# Nanobody variants against a UBP-type domain-containing protein

The starting design is a nanobody that sits against a UBP-type domain-containing protein mainly through CDR2 and CDR3, touching mostly loops.

Starting design: EVQLVESGGRLVRTGGSLRLSCAASGFVSSIKDMGWFRQAPGKEREVVAAIMIRSGSTWHADFVKGRFTISRDNAKNTVYLQMNSLKPEDTAVYYCAANLGWKSGPEFDYWGQGTQVTVSS

Target: MIKADCVHVSTVREVAPRSEVCEACAREGSTSLALRVCMECGHVGCCDSSPKRHARRHFEETGHPIIIPLVENPNWRWCYIDDTYI

Predicted complex (target, then binder):
């Protein structure tokens, strides 16, 4: 299997980020160090270096495996299931 | 606990080649993955390439695919970035980084001090 062609790529949709911030961090008074976008539904959550890791929690709750960074020119994607870049 | 030292950055002409090295020391047996990043003046740091130690799999950003190759010598605990067909746009400080934990994406715990690569016309 070529790692760049992880089977979970089939779950990627043409979605827009649902927010410009991690809304869960805003509600909880927590810090977002960087933001991730779920490529299945557009959920925006804070990264694994953030105290609450809301993007990972979203993966744990929904099973949606693919994220990109919420930045102007994203240049990587990550699969939580395969634990690697794609 | 892990120290990373980059070397090999210098001035080269457009079209030239250069190999960067990153020597890791300390608790190197615990490294999960390593990567190369670069930062040009006034720009955000960006991931260039990564290598997953357990699987041996490599990944390269599209803007360097076909020109740069990450590799590792496990016996020397050294990661390399072979850089071919260099362009002025490749001018940046290049950083080596290592992740000992569980984090996703380019979220690395240990960083080198960087090595300057300058590509002249």
């Amino acid at each position: 299997m070529i790692k760049a062609d992880c089977v979970h790529v089939s779950t990627v949709r043409e979605v827009a980020p649902r927010s410009e911030v991690c809304e869960a961090c805003a509600r909880e008074g927590s810090t977002s160090l960087a933001l991730r976008v779920c490529m299945e539904c557009g959920h925006v959550g804070c990264c694994d270096s953030s105290p609450k890791r809301h993007a990972r929690r979203h993966f744990e709750e929904t099973g949606h495996p693919i994220i990109i960074p919420l930045v102007e020119n994203p240049n990587w994607r990550w699969c939580y299931i395969d634990d690697t870049y794609i | 606990e892990v120290q990373l030292v980059e070397s090999g950055g210098r001035l080269v002409r457009t079209g030239g080649s250069l190999r960067l090295s990153c020597a890791a020391s300390g608790f190197v047996s615990s490294i999960k993955d390593m990567g190369w990043f670069r930062q040009a003046p006034g720009k955000e740091r960006e991931v260039v390439a990564a290598i997953m130690i357990r699987s041996g799999s490599t990944w390269h950003a599209d803007f360097v695919k076909g020109r740069f190759t990450i590799s590792r010598d496990n016996a020397k605990n050294t990661v390399y970035l072979q850089m071919n067909s260099l362009k002025p746009e490749d001018t940046a400080v290049y950083y080596c980084a290592a992740n000992l934990g569980w984090k996703s994406g380019p979220e690395f715990d240990y960083w080198g001090q960087g090595t300057q690569v300058t590509v002249s016309s």

Numbering is sequential along each chain. In CDR2, Ala50, Met52 and Trp59 gather around target Tyr85. CDR3 lies across target Asp48, Trp76 and Trp78, and its Glu107 forms a salt bridge with target Arg36. All structures and binding outcomes here are computed, not measured. Each candidate is made from, and compared with, the best design so far, called the parent sequence.

## 1. Pro106Tyr

With Pro106Tyr, the binder is predicted to grip the target worse. The CDR3 proline rests against target Trp76. The tyrosine variant has no reliable pose, so contacts cannot explain the decline.

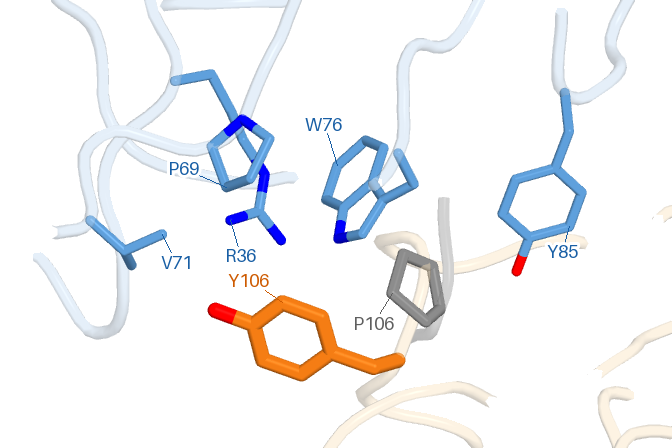
Pro106Tyr overlaid on the parent pose, with the old side chain gray, the new one orange, and target residues including Trp76 and Tyr85 blue. Throughout, dashed lines are the polar contacts of just the one model drawn; the text counts only contacts that most of the models share.

## 2. Gly101Arg + Pro106Phe

Gly101Arg + Pro106Phe improves predicted affinity, and both edits carry forward. Phe106 keeps the contact with target Trp76 and adds packing and a backbone hydrogen bond with Tyr85. Arg101 replaces a glycine without steady contacts and sits near the like-charged target Arg53. The pose shifts: binder Ser57 gains a hydrogen bond to target Thr84, while binder Lys32 loses its salt bridge to target Asp83. Neither edit can be credited alone.

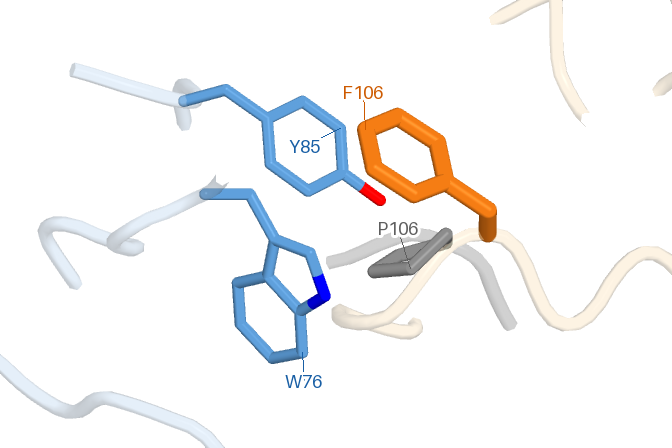
Pro106Phe beside target Trp76 and Tyr85.

## 3. Glu107His

With Glu107His, the binder is expected to bind far less tightly. Glutamate pairs with target Arg36 and hydrogen-bonds to Ser49. The variant cannot be placed with confidence, plausibly because histidine lacks the negative charge.

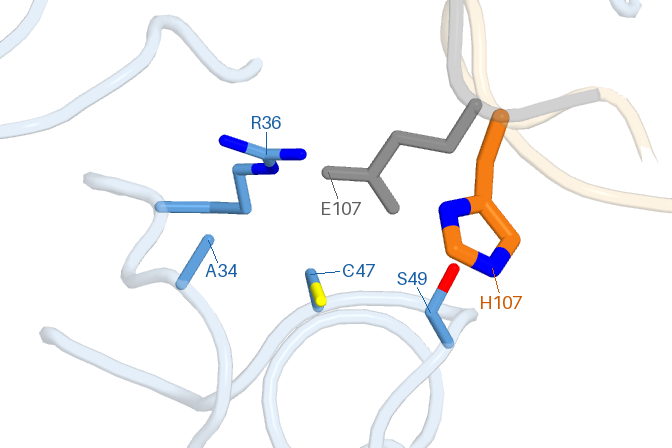
Glu107His overlaid on the parent pose near target Arg36 and Ser49.

## 4. Trp59Gln

After Trp59Gln, affinity will probably fall sharply. This CDR2 tryptophan lies against target Tyr85, and a smaller, polar glutamine likely cannot replace its broad ring. No dependable pose emerges.

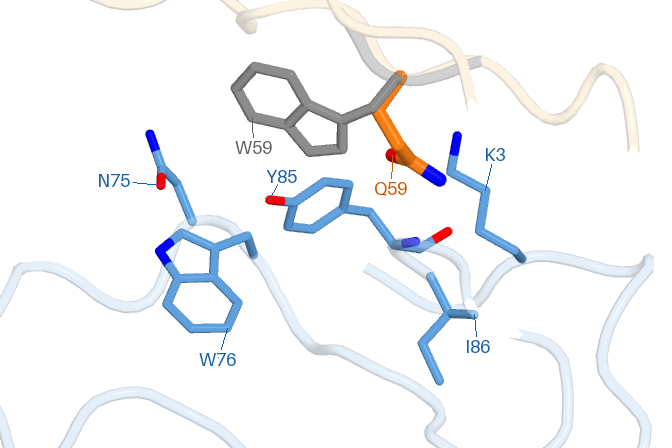
Trp59Gln overlaid on the parent pose near target Trp76 and Tyr85.

## 5. Met52Ser + Glu107Ser

With Met52Ser + Glu107Ser, the modeled grip is far worse. Met52 touches target Trp78, Thr84 and Tyr85, while Glu107 supplies the charge opposite target Arg36. The variant's placement is uncertain, and the effects of the two serines cannot be separated.

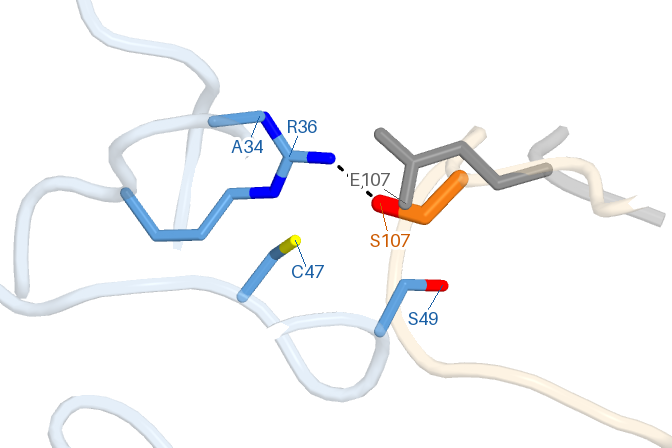
Glu107Ser with target Arg36, Cys47 and Ser49.

## 6. Lys103Asn

Lys103Asn greatly worsens predicted affinity. The CDR3 lysine runs along target Asp48 and Ser49, hydrogen-bonding to the latter. Asparagine gives no trustworthy pose and may be too short, or lack the positive charge that suits this acidic spot.

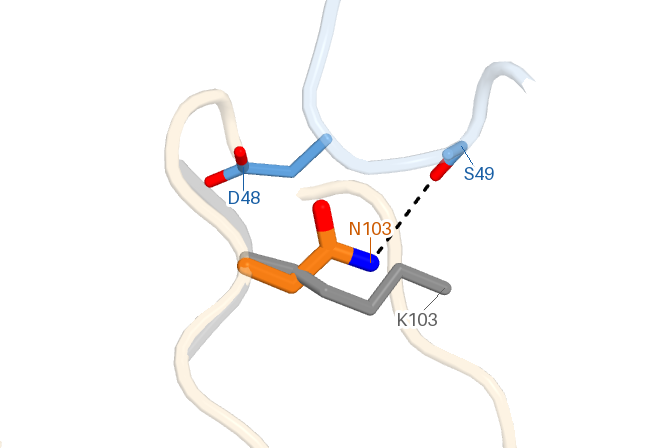
Lys103Asn beside target Asp48 and Ser49.

## 7. Glu107Leu

With Glu107Leu, much looser binding is expected. Leucine's side chain can make neither the salt bridge to target Arg36 nor the hydrogen bond to Ser49. The pose is unresolved, but the result again suggests a need for the carboxylate.

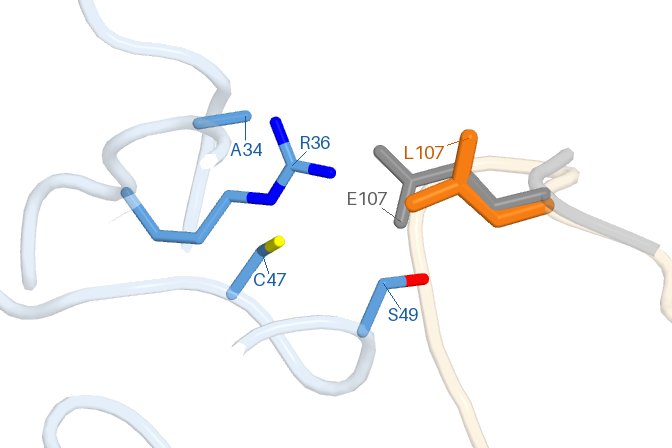
Glu107Leu overlaid on the parent pose near target Arg36 and Ser49.

## 8. Ser57Leu

Following Ser57Leu, affinity is predicted to drop steeply. The CDR2 serine hydrogen-bonds to target Thr84. Leucine removes the hydroxyl and adds bulk, either of which might explain why no convincing pose is found.

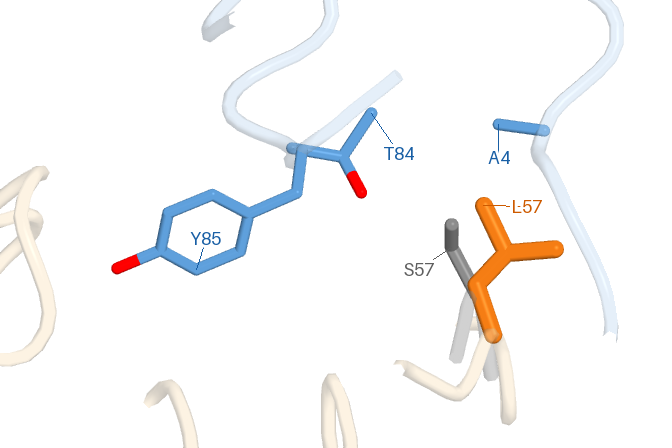
Ser57Leu with target Ala4, Thr84 and Tyr85.

## 9. Trp102Pro

With Trp102Pro, the computed grip is worse. Proline still touches target Trp78 and Asp83 but lacks the tryptophan residue's hydrogen bonds to target Arg53 and Asp83. Binder Ser57, Lys103 and Ser104 also lose contacts, suggesting a disturbance that spreads beyond this CDR3 position.

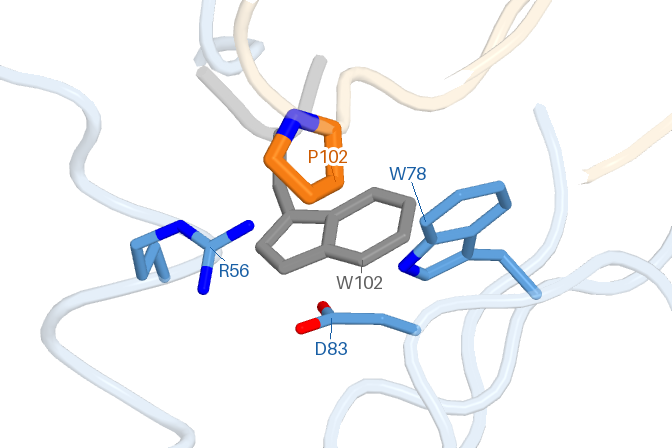
Trp102Pro with target Arg56, Trp78 and Asp83.

## 10. Ser104Gly

Ser104Gly leaves predicted affinity much worse. Serine sits against target Trp76 and Trp78, with a backbone hydrogen bond to Asp48. Glycine only grazes these residues, probably leaving a gap and making CDR3 more flexible.

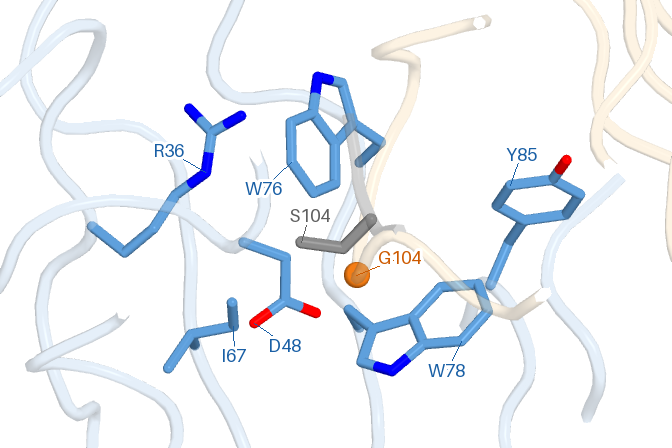
Ser104Gly among target Asp48, Trp76 and Trp78.

## 11. Phe106Met

With Phe106Met, the binder is expected to hold far less tightly. Methionine still meets target Trp76 and Tyr85, but the backbone hydrogen bond to Tyr85 disappears and contacts elsewhere rearrange. A flat ring may brace this aromatic patch better than a flexible chain does.

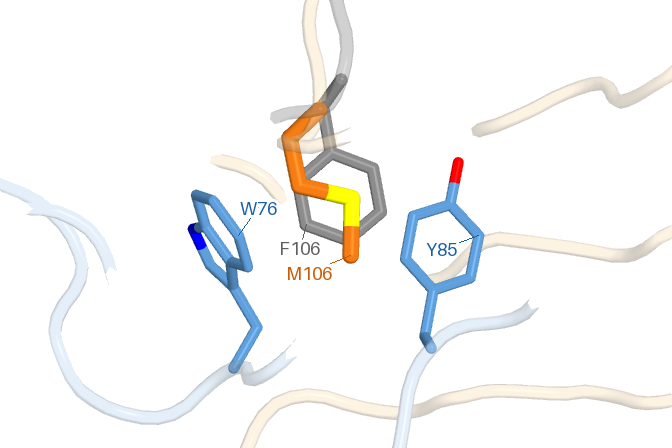
Phe106Met beside target Trp76 and Tyr85.

## 12. Met52Asn

After Met52Asn, affinity is predicted to increase, and the edit joins the parent sequence. Packing against target Trp78, Thr84 and Tyr85 gives way to a hydrogen bond with the Asp83 backbone. Binder Ala50 also regains contact with target Tyr85. A compact amide seems to fit here better than a longer hydrophobic chain.

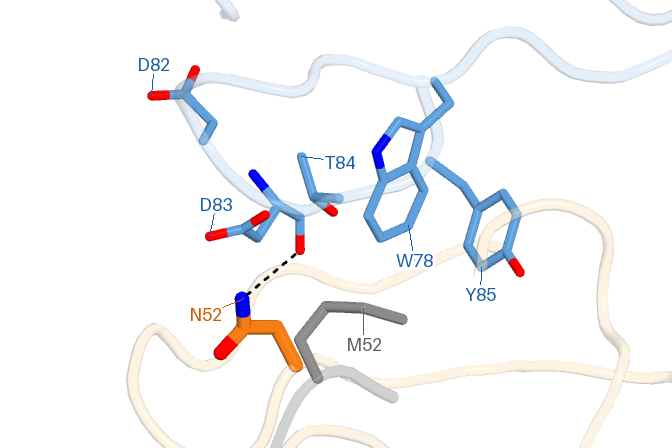
Met52Asn with target Trp78, Asp83, Thr84 and Tyr85.

## 13. Ser57Arg + Trp102Pro

With Ser57Arg + Trp102Pro, the predicted grip is much weaker. Arg57 reaches target Ala4 and hydrogen-bonds to Tyr85 instead of Thr84. Position 102 retains only packing against target Asp83, and binder Gly105 loses its backbone bond to target Tyr85. Candidate 9 makes proline a suspect, but arginine's share is unknown.

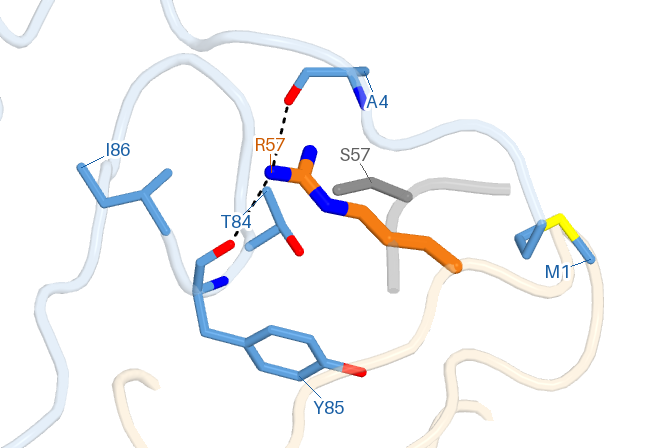
Ser57Arg with target Ala4, Thr84 and Tyr85.

## 14. Ala50Leu + Ser104Tyr

Ala50Leu + Ser104Tyr severely worsens computed affinity. The small Ala50 touches target Tyr85, and Ser104 fits against target Trp76 and Trp78. Either larger replacement could crowd the interface, though there is no reliable pose to confirm this.

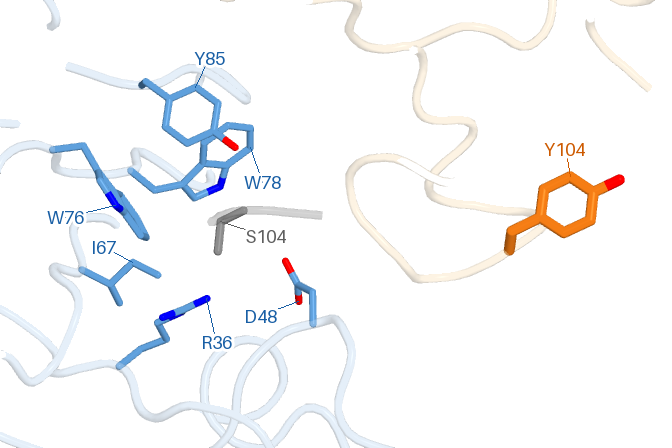
Ser104Tyr overlaid on the parent pose near target Asp48, Trp76 and Trp78.

## 15. Lys103Asp + Phe106Leu

With Lys103Asp + Phe106Leu, far weaker binding is expected. Aspartate brings a negative charge to a position facing target Asp48, while leucine removes the ring lying against target Trp76 and Tyr85. The binding geometry is uncertain, and either edit could be responsible.

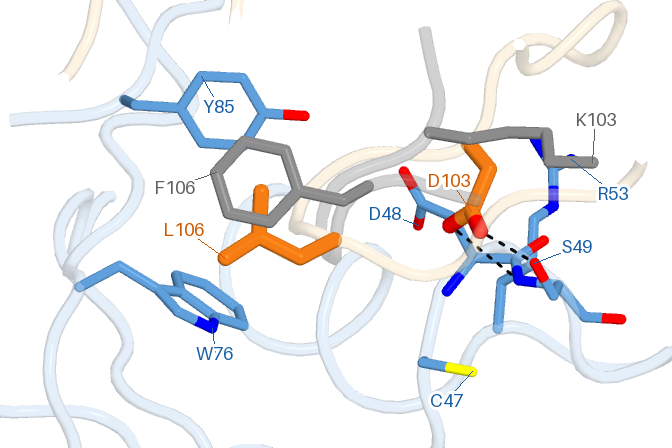
Lys103Asp + Phe106Leu with target Asp48, Trp76 and Tyr85.

## 16. Trp59Lys

Following Trp59Lys, affinity is predicted to decrease greatly. In this parent sequence, the tryptophan touches both target Trp76 and Tyr85. Lysine, like glutamine, yields no settled pose, consistent with a need for a broad aromatic surface.

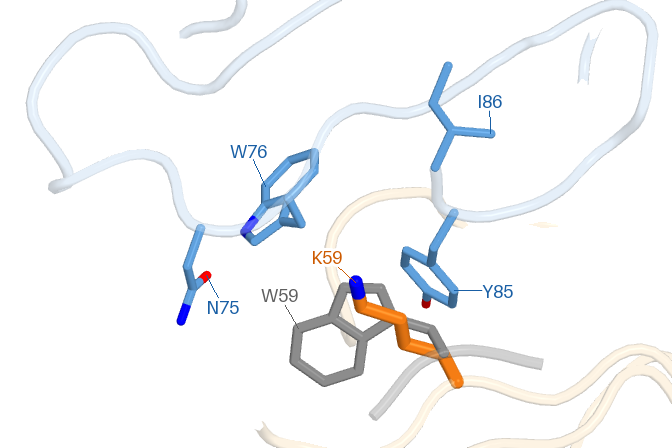
Trp59Lys near target Trp76 and Tyr85.

## 17. Ser104Pro

With Ser104Pro, the binder is predicted to grip better, and the edit is kept. Proline preserves packing against target Trp76 and Trp78 and adds packing against Asp48, while the backbone hydrogen bond moves from Asp48 to target Arg36. Binder Val47, Trp59 and Phe106 now reach target Pro74. The compact ring may fill the space while steadying CDR3.

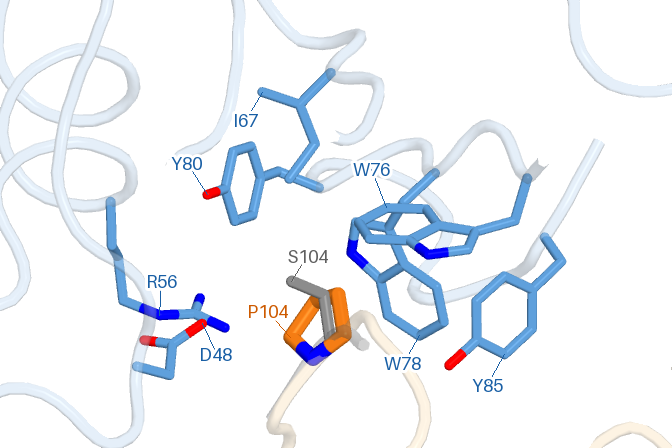
Ser104Pro among target Asp48, Trp76 and Trp78.

## 18. Trp102Pro

On this parent sequence, Trp102Pro makes predicted affinity far worse. Both residues touch target Trp78 and Asp83, so the cost appears to lie with their neighbors. Binder Lys103 lets go of target Ser49, and binder Pro104 loses its bond to target Arg36, again suggesting a distorted loop.

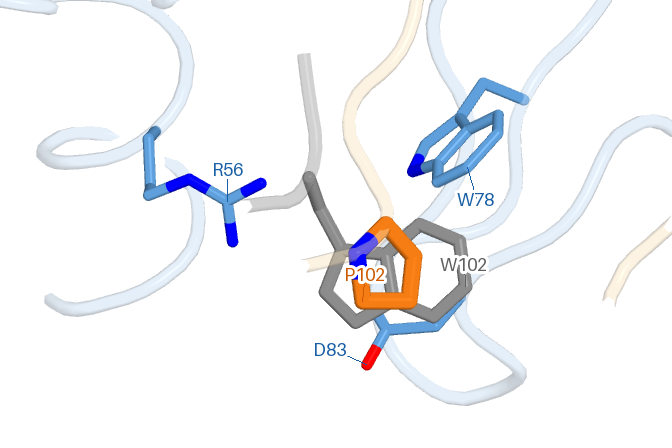
Trp102Pro beside target Arg56, Trp78 and Asp83.

## The best design and what the target favors

Candidate 17 ranks highest. It carries Met52Asn + Gly101Arg + Ser104Pro + Pro106Phe, has a confidently modeled interface, and is predicted to bind far better than the starting design.

Final sequence: EVQLVESGGRLVRTGGSLRLSCAASGFVSSIKDMGWFRQAPGKEREVVAAINIRSGSTWHADFVKGRFTISRDNAKNTVYLQMNSLKPEDTAVYYCAANLRWKPGFEFDYWGQGTQVTVSS

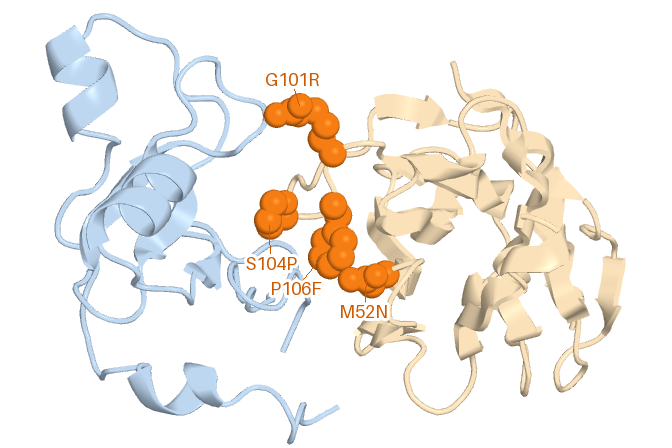
The whole final complex, with the target pale blue, the binder pale orange and side chains that differ from the start as orange spheres.

The predictions favor rings against the target's Trp76, Trp78 and Tyr85 patch: tryptophan at binder positions 59 and 102, phenylalanine at 106 and a compact proline at 104. Around this core they favor well-matched polar groups, with Glu107 facing target Arg36, Lys103 along target Asp48 and Ser49, Asn52 at the target Asp83 backbone, and a small serine at 57. Binder Arg101 is never tested alone, so its value is unknown.

The predictions argue against removing the charge at binder positions 103 or 107, replacing the aromatic rings at 59 or 106 with flexible chains, and placing leucine at 57, glycine at 104 or proline at 102. An aromatic ring alone is no guarantee at 106, where tyrosine lowers the starting design's predicted affinity.